Antibody substitutions at the surface of an archaeal 4Fe-4S ferredoxin

The binder covers a surface near the N-terminus of a 4Fe-4S ferredoxin from Desulfurococcaceae. This surface comprises a largely hydrophobic opening segment, a short helical stretch with exposed polar and charged side chains, and neighbouring loops and strand edges. The binder is an antibody Fv with a heavy chain (HC) and a light chain (LC). All structures and binding effects are computed with a model, and none is measured.

Target sequence: MYILPRLIDVNAKASILREAKRILVAGRCVESEHREILEEVAGKGGYVVLTACPEAEHVNMLGFKLAGILARGSYEEVAVLTVDGSLHCTQLHWMLEEVCKISGKCPARRHIVIYKGKPREISVEAVKASRFLYRVDKLLGSSGGAPVD

Starting design: VH: EVQLQESGPSLVKPSQTLSLTCSVTGDSDTGDSLSWIRKFPGNKLEYMGYINSRGDTYYHPSLKSRISITRDTSKNQYYLQLNSVTTEDTATYYCARWYYGYWGQGTSVTVSS VL: DIVLTQSPATLSVTPGDSVSLSCRASQSVVNLLHWYQQKSHESPRLLIKYASQLLSGIPSRFSGSGSGTDFTLSINSVETEDFGMYFCQQLNDEPTTFGGGTKLEIK

A model of the two together, with the target as the first chain:
């Protein structure tokens, strides 16, 4: 089984990145447990895939590295793919939003989660709201307290 | 299906400019970069540079004073220009989208008087 | 520039033999290394991405291993169609560079 390149390890000006149009940052558990979904998402979009694991790698260093990659090249899109509800990998979605704020030229961005075995697009607004427990609590109250699975 | 084909002169005199065209068919709109690579007699490969979909270029430092890579998006064509050639520029020239594994057939160029 | 050193320069074998081709980088390329095959009068053919990812349509007798500075392309039971040149390419630093090649030839 092959191992995809790790975001933390690659040179920010690596030729594979500088010539790419689209970057996909995938949680390492996606690589190990959901390889078929990863290949489907990456193949359809023409992505260069880099893996990250916030449990093993500090998210601030991952974010600094991604910001360096964006500063050293020109990209149309950066996407994040994680297993939804993962204790640590949700940070990758917040990381991408924060990197976008500091980069000055944020490419188009996608947030994709694997929920109940399927890749699902989620909005930037959902990613932003998920950082604020009070805001989420208010939203649940507004919807009449529907159960969250 | 992506296809790449190089075209241009097979013989160029020293001190002249080598001009090659890469025609791309079946390409997607992913905006992939197009690279030029040459293979010298003796099987040595040298990366020359690229132009990407955004118009950014990179040139190998050893060639930077003599090389120009351009494109015509309306014709889906890419151009290599190498100035002031010498016999050491004799090689087979390829255009490639190497990260997808797409290479042209190559065009052999001899530089001699 | 990152220098890639391939060894041996020539490898003479009989069909059915298993072989290993070496590629060494002057500094770490992590796993950003590709392997190509090039037969006479043909363009390079990408065999392996990221040191070990076998491309669709490439026979399973080909495999790649390694990371950092030392990489190996293995061919299990060489077939007559496998003879030709083999190149490695590093993608971790600009400019991308290629090894000098290993010629696989019939004994």
């Amino acid at each position: 089984m092959y191992i995809l390149p790790r975001l933390i390890d690659v040179n920010a000006k690596a030729s594979i990145l500088r010539e790419a149009k689209r970057i996909l940052v995938a949680g390492r558990c996606v690589e190990s447990e959901h390889r078929e979904i990863l290949e489907e998402v990456a193949g359809k979009g023409g992505y260069v895939v880099l893996t990250a694991c916030p449990e093993a790698e500090h998210v601030n260093m991952l974010g600094f590295k991604l910001a360096g990659i964006l500063a050293r090249g020109s990209y149309e899109e950066v996407a994040v793919l994680t297993v939804d509800g993962s204790l640590h990998c949700t940070q990758l979605h917040w990381m991408l939003e924060e990197v976008c704020k500091i980069s000055g030229k944020c490419p188009a961005r996608r947030h994709i989660v694997i929920y109940k075995g399927k890749p699902r697009e989620i909005s930037v607004e959902a990613v932003k709201a998920s950082r604020f427990l009070y805001r989420v609590d208010k939203l649940l109250g507004s919807s009449g307290g529907a159960p969250v699975d | 299906e992506v296809q790449l084909q190089e075209s241009g002169p097979s013989l160029v005199k020293p001190s002249q400019t080598l001009s090659l065209t890469c025609s791309v068919t079946g390409d997607s709109d992913t905006g992939d970069s197009l690279s030029w690579i040459r293979k010298f007699p003796g099987n040595k490969l040298e990366y020359m540079g690229y132009i990407n979909s955004r118009g950014d270029t990179y040139y190998h430092p050893s060639l930077k004073s003599r090389i120009s890579i351009t494109r015509d998006t309306s014709k889906n064509q890419y151009y290599l220009q190498l100035n002031s050639v010498t016999t050491e520029d004799t090689a087979t020239y390829y255009c490639a989208r190497w990260y997808y594994g797409y290479w042209g057939q190559g065009t052999s160029v001899t530089v001699s008087s | 520039d990152i220098v890639l050193t391939q060894s041996p320069a020539t490898l003479s074998v009989t069909p059915g033999d298993s072989v290993s081709l070496s590629c060494r980088a002057s500094q770490s390329v992590v796993n950003l290394l590709h392997w190509y095959q090039q037969k006479s009068h043909e363009s390079p053919r990408l065999l392996i991405k990221y040191a070990s990812q076998l491309l669709s349509g490439i026979p399973s007798r080909f495999s790649g291993s390694g990371s950092g500075t030392d990489f190996t392309l293995s061919i299990n039971s060489v077939e007559t169609e496998d003879f030709g040149m083999y190149f490695c390419q590093q993608l971790n630093d600009e400019p991308t560079t290629f090894g000098g090649g290993t010629k696989l030839e019939i004994k």

Numbering is sequential along each chain and follows no antibody scheme. Residues marked HC or LC belong to the binder, and all others to the target. In the starting design, the LC lies along the segment from Y2 to R18, while the HC surrounds E19 and reaches K21 and S74. Each variant is made from the best design so far and compared with it.

The first variant, LC L32Y, has a strongly negative predicted effect and is discarded. The leucine in CDR-L1 rests against P5, V10 and I16, whereas with tyrosine the model finds no reliable placement for the binder. This hydrophobic patch probably lacks room for a larger, rigid ring with a polar tip.

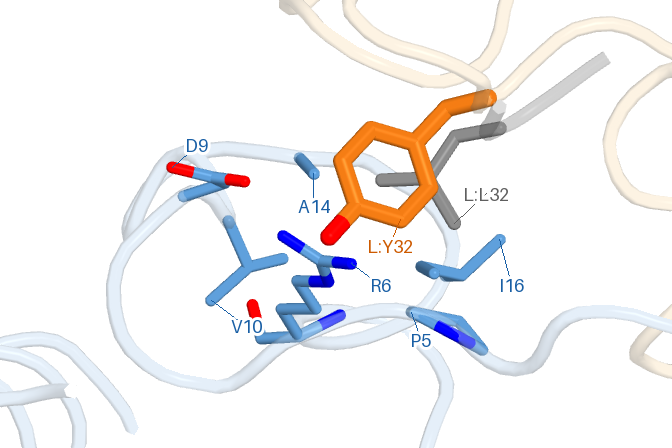
LC L32Y is shown near target P5, V10 and I16, with the old side chain gray, the new one orange and target residues blue. In every panel, a dashed line is a polar contact in that particular model; a bond that most other predictions lack is treated as absent in the text.

LC Q53M comes out ahead in the prediction and becomes the best design so far. The glutamine in CDR-L2 lies against Y2, but the methionine makes no persistent contact here, and LC S52 also loses touch with Y2. A flexible, nonpolar side chain may suit the hydrophobic N-terminus, although the contacts do not explain the gain.

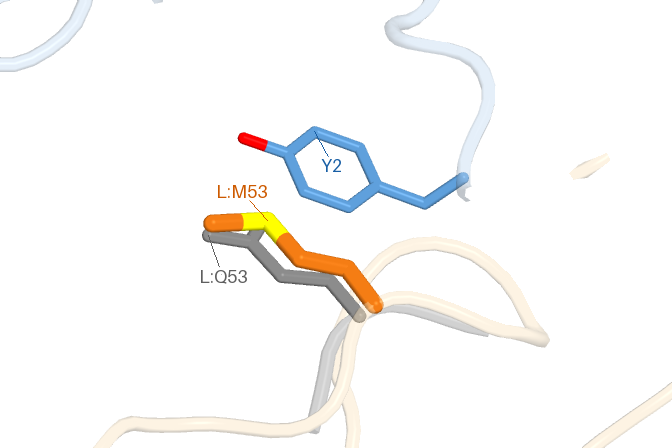
LC Q53M is shown beside target Y2.

HC W98F leaves predicted binding about the same and is not kept. The tryptophan in CDR-H3 lies against S15, I16 and E19 and donates a hydrogen bond to E19. Phenylalanine has no such donor and holds no lasting contact. HC S35 also loses its bond to E19, while LC S52 regains Y2. The tryptophan's contacts appear dispensable in this setting.

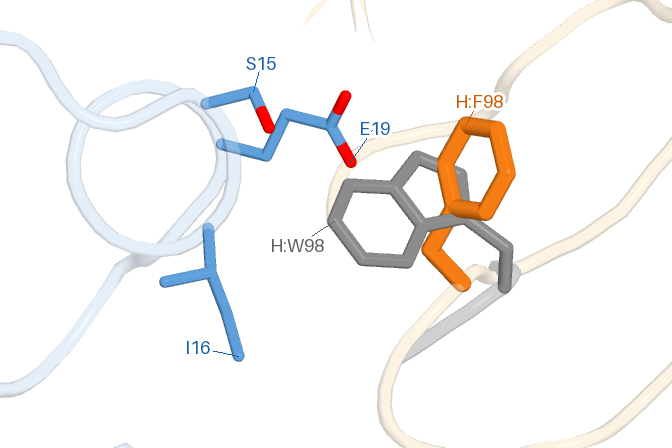
HC W98F is shown with target S15, I16 and E19.

With LC N92D, the binder is far less likely to bind, by the model, and the substitution is dropped. The asparagine in CDR-L3 forms hydrogen bonds with N11, involving the backbone of each residue, while the aspartate variant yields no dependable complex. Aspartate is similar in size but replaces the amide donor with a negative charge, which is probably a poor partner for a backbone carbonyl.

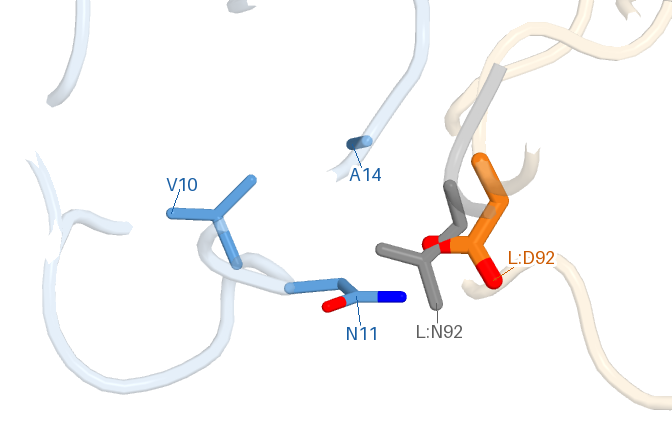
LC N92D is shown near target V10, N11 and A14.

The variant combining HC T30E and LC M53V falls far behind in the prediction, so neither is retained. In CDR-H1, a glancing contact with K21 gives way to an equally faint one with R22, and the glutamate forms no salt bridge. The valine settles against I3, where methionine has no consistent partner, and HC R54 loses a hydrogen bond to the Y75 backbone. These modest shifts do not account for so large a loss, and neither substitution can be singled out.

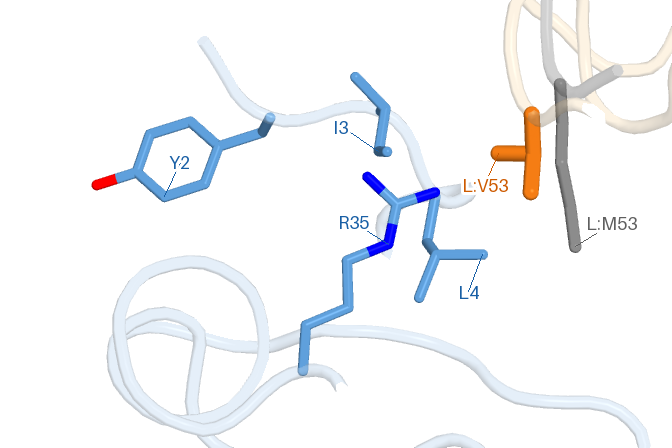
LC M53V is shown with target Y2, I3, L4 and R35.

When HC S33H and HC S35G are made together, the modelled interface deteriorates sharply, and both serines stay. HC S33 forms a hydrogen bond to the backbone of E19, and HC S35 forms one to the same residue. Histidine still touches E19 but makes no bond, and glycine loses contact. A new bond from HC Y99 to the backbone of target Y47 does not compensate. Crowding by histidine and the loss of both hydroxyls are plausible causes that this pair cannot separate.

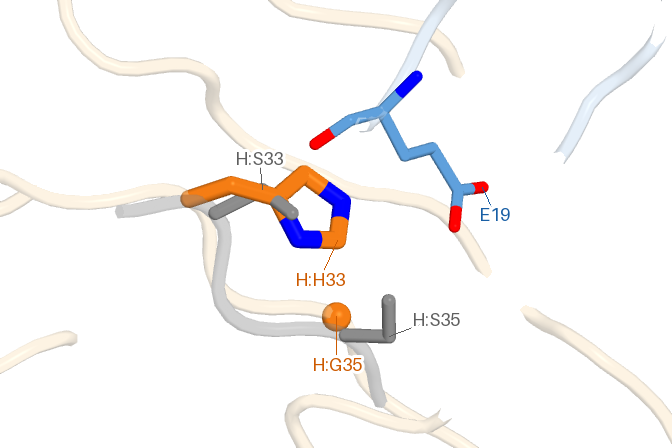
HC S33H and HC S35G are shown around target E19.

LC N31D is predicted to bind more weakly and is set aside. The asparagine in CDR-L1 forms a hydrogen bond to the I3 backbone, whereas aspartate only grazes I3, L4 and P5. HC S33 also eases away from E19, and HC R54 trades a bond to the Y75 backbone for one to the S74 backbone. As at LC N92, the result suggests that exposed target backbone is better served by a neutral amide than by a carboxylate.

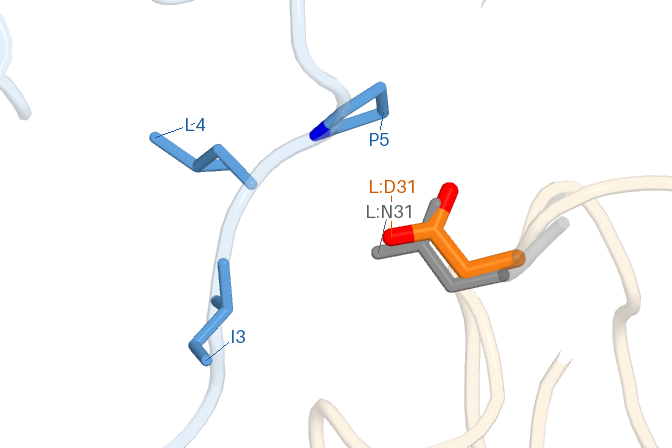
LC N31D is shown alongside target I3, L4 and P5.

For HC W98Y the predicted effect is roughly neutral, and tryptophan remains. Like phenylalanine, tyrosine keeps none of the regular contacts with S15, I16 and E19. HC Y100 moves against E19, while the framework residue HC Y47 loses its hydrogen bond there. The model thus tolerates either smaller aromatic residue, perhaps because neighbouring side chains can adjust.

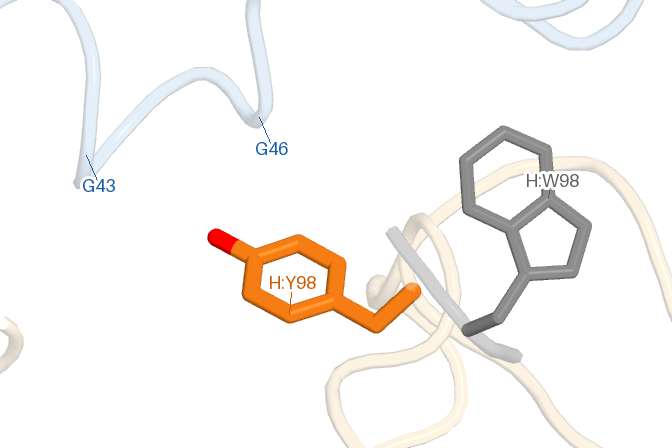
HC W98Y is shown near target G43 and G46, with the old binder superimposed on the new pose.

With LC L91Q and LC T96S, both in CDR-L3, the modelled interface improves, and this variant becomes the best design so far. Glutamine preserves the leucine's main-chain hydrogen bonds with S15 and I16 and its packing on I16, and it adds bonds to S15 and E19. Serine only brushes S15, giving up the threonine's packing and backbone bond. Elsewhere, HC N52 bonds to the R18 backbone and HC Y99 leaves I16 for the backbone of target Y47, while HC R54 loses its bond to Y75. An amide that reaches E19 is a plausible source of the gain, but neither substitution is tested alone.

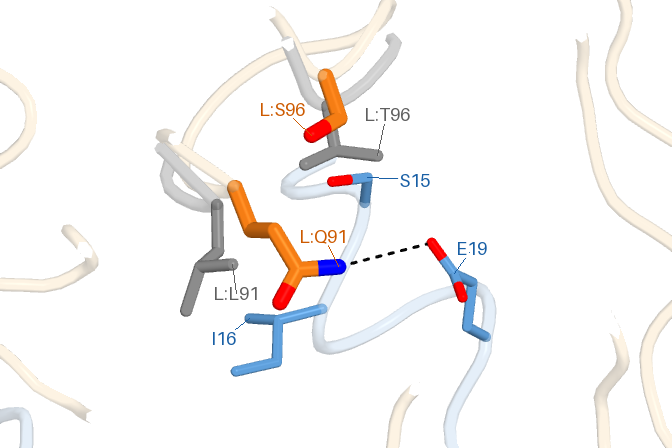
LC L91Q and LC T96S are shown with target S15, I16 and E19.

HC G31N comes out about level in the prediction and is not adopted. The glycine in CDR-H1 has no regular partner, and asparagine merely skims K21. HC S33 gains a bond to E19 and LC M53 meets I3, without evident benefit. This position seems peripheral to the interface.

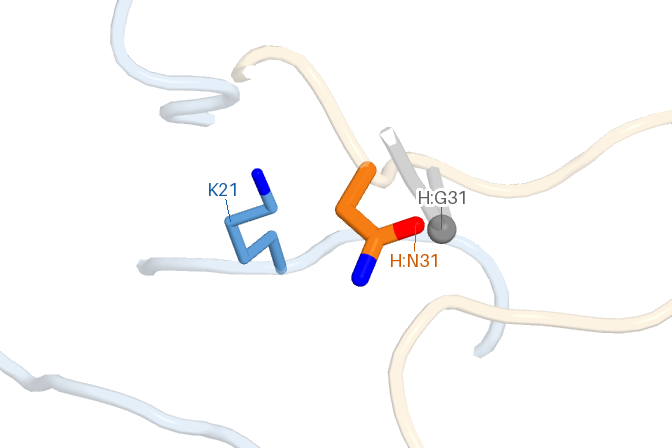
HC G31N is shown beside target K21.

The predicted effect of HC Y99G is positive, making this variant the best design so far. Removing the CDR-H3 ring eliminates its hydrogen bond to the backbone of target Y47, and glycine makes no lasting contact. HC Y100 now lies against E19 and HC R54 against Y75. Meanwhile, HC S35 and HC N52 lose their bonds to E19 and R18, and HC W98 leaves I16. Less bulk or greater flexibility may let the loop settle more favorably, an advantage that the mixed contact changes alone do not reveal.

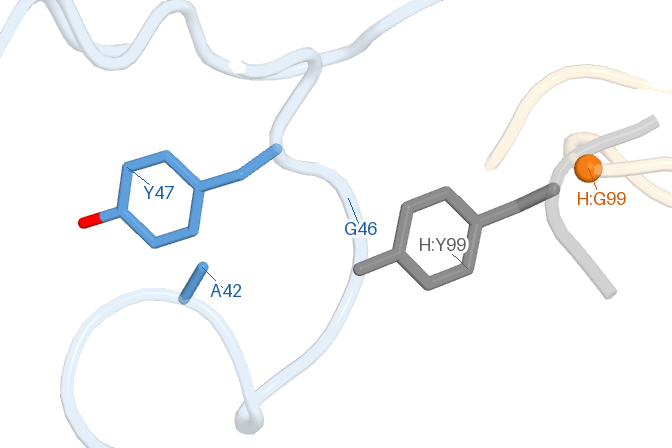
HC Y99G is shown near target A42, G46 and Y47.

Pairing HC S35A with HC R54N makes little difference to predicted binding, and neither is carried forward. The serine is by now only in marginal contact with E19, so alanine removes little. The arginine in CDR-H2 bonds to A20 and S74 and lies along S74, Y75 and E76, whereas asparagine keeps only a hydrogen bond to S74. The arginine's broad reach appears to add little, unless the substitutions offset each other.

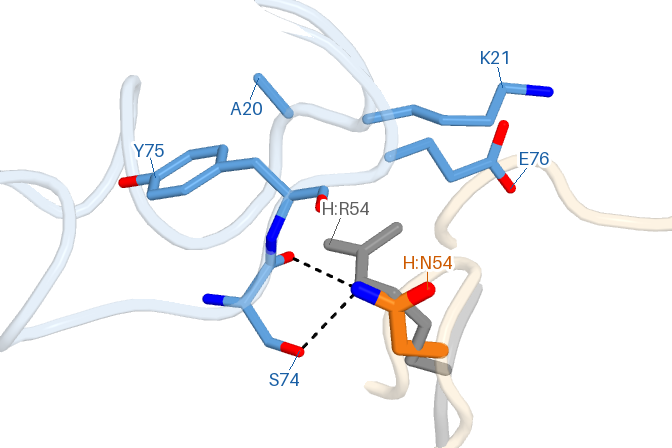
HC R54N is shown with target A20, K21, S74, Y75 and E76.

HC G31N, now made alongside HC G99, again leaves the modelled interface about as good as before and is not kept. Glycine lightly touches K21, and asparagine extends this faint contact to A20 and G46. HC D29 loses its salt bridge with K21, which may cancel any small benefit.

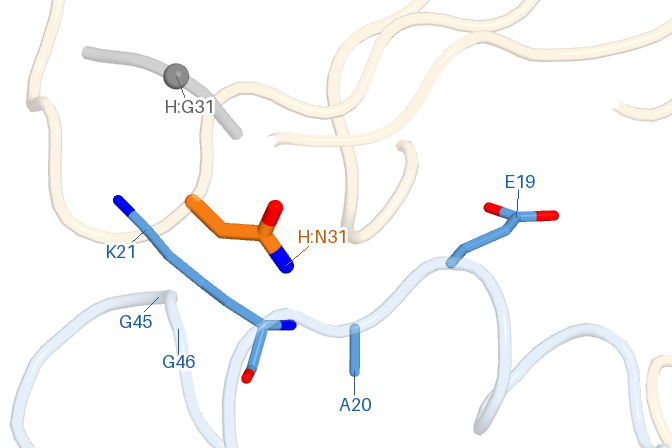
HC G31N is shown near target E19, A20, K21 and G46, with the old binder superimposed on the new pose.

LC D93E is about as likely to bind, by the model, so aspartate stays. The aspartate in CDR-L3 forms a hydrogen bond with N11, while the longer glutamate only brushes N11, A14 and S15. HC R54 also loses its contact with Y75. The bond to N11 from this position seems unnecessary, at least when the charge is preserved.

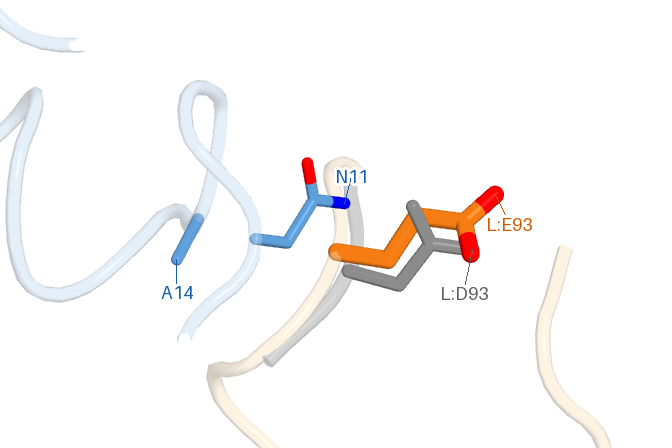
LC D93E is shown beside target N11 and A14.

The best design overall carries LC Q53M, LC L91Q, LC T96S and HC Y99G. It comes out far ahead of the starting design in the prediction, with a confidently modelled interface. In this model LC M53 does rest against Y2, while the bond from LC Q91 to E19 is not among the steady contacts, which leaves its role uncertain.

Final design: VH: EVQLQESGPSLVKPSQTLSLTCSVTGDSDTGDSLSWIRKFPGNKLEYMGYINSRGDTYYHPSLKSRISITRDTSKNQYYLQLNSVTTEDTATYYCARWGYGYWGQGTSVTVSS VL: DIVLTQSPATLSVTPGDSVSLSCRASQSVVNLLHWYQQKSHESPRLLIKYASMLLSGIPSRFSGSGSGTDFTLSINSVETEDFGMYFCQQQNDEPSTFGGGTKLEIK

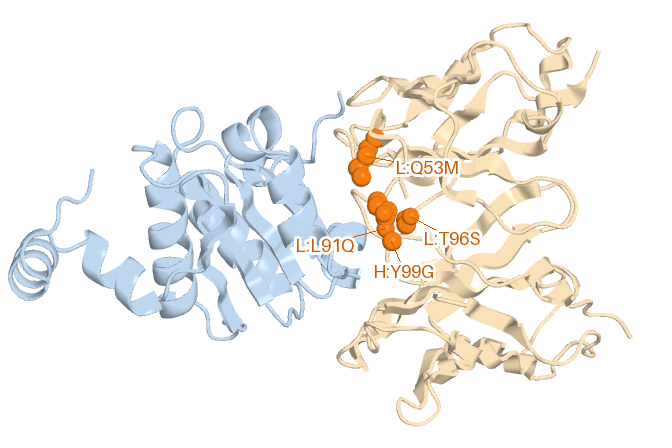
The whole final complex is shown with the target pale blue, the binder pale orange and the side chains that differ from the start as orange spheres.

For this target, the predictions favor a close fit by the LC: leucine at LC 32 against P5, V10 and I16, and neutral amides at LC 31 and LC 92 facing the backbone of I3 and N11. They also favor methionine at LC 53 near Y2, and glutamine at LC 91 together with serine at LC 96 beside S15 and I16. On the HC side, they favor glycine at HC 99 and an arrangement in which HC S33, HC Y47 and HC Y100 offer hydroxyl groups around E19. Salt bridges from LC E94 to R18 and from HC D29 to K21 and R22 complete the modelled interface, although neither position is varied. HC 31, HC 98 and LC 93 tolerate the alternatives tried, as does the pair HC S35A and HC R54N. The predictions argue against a bulky ring at LC 32, aspartate at LC 31 or LC 92, HC S33H combined with HC S35G, and HC T30E combined with LC M53V.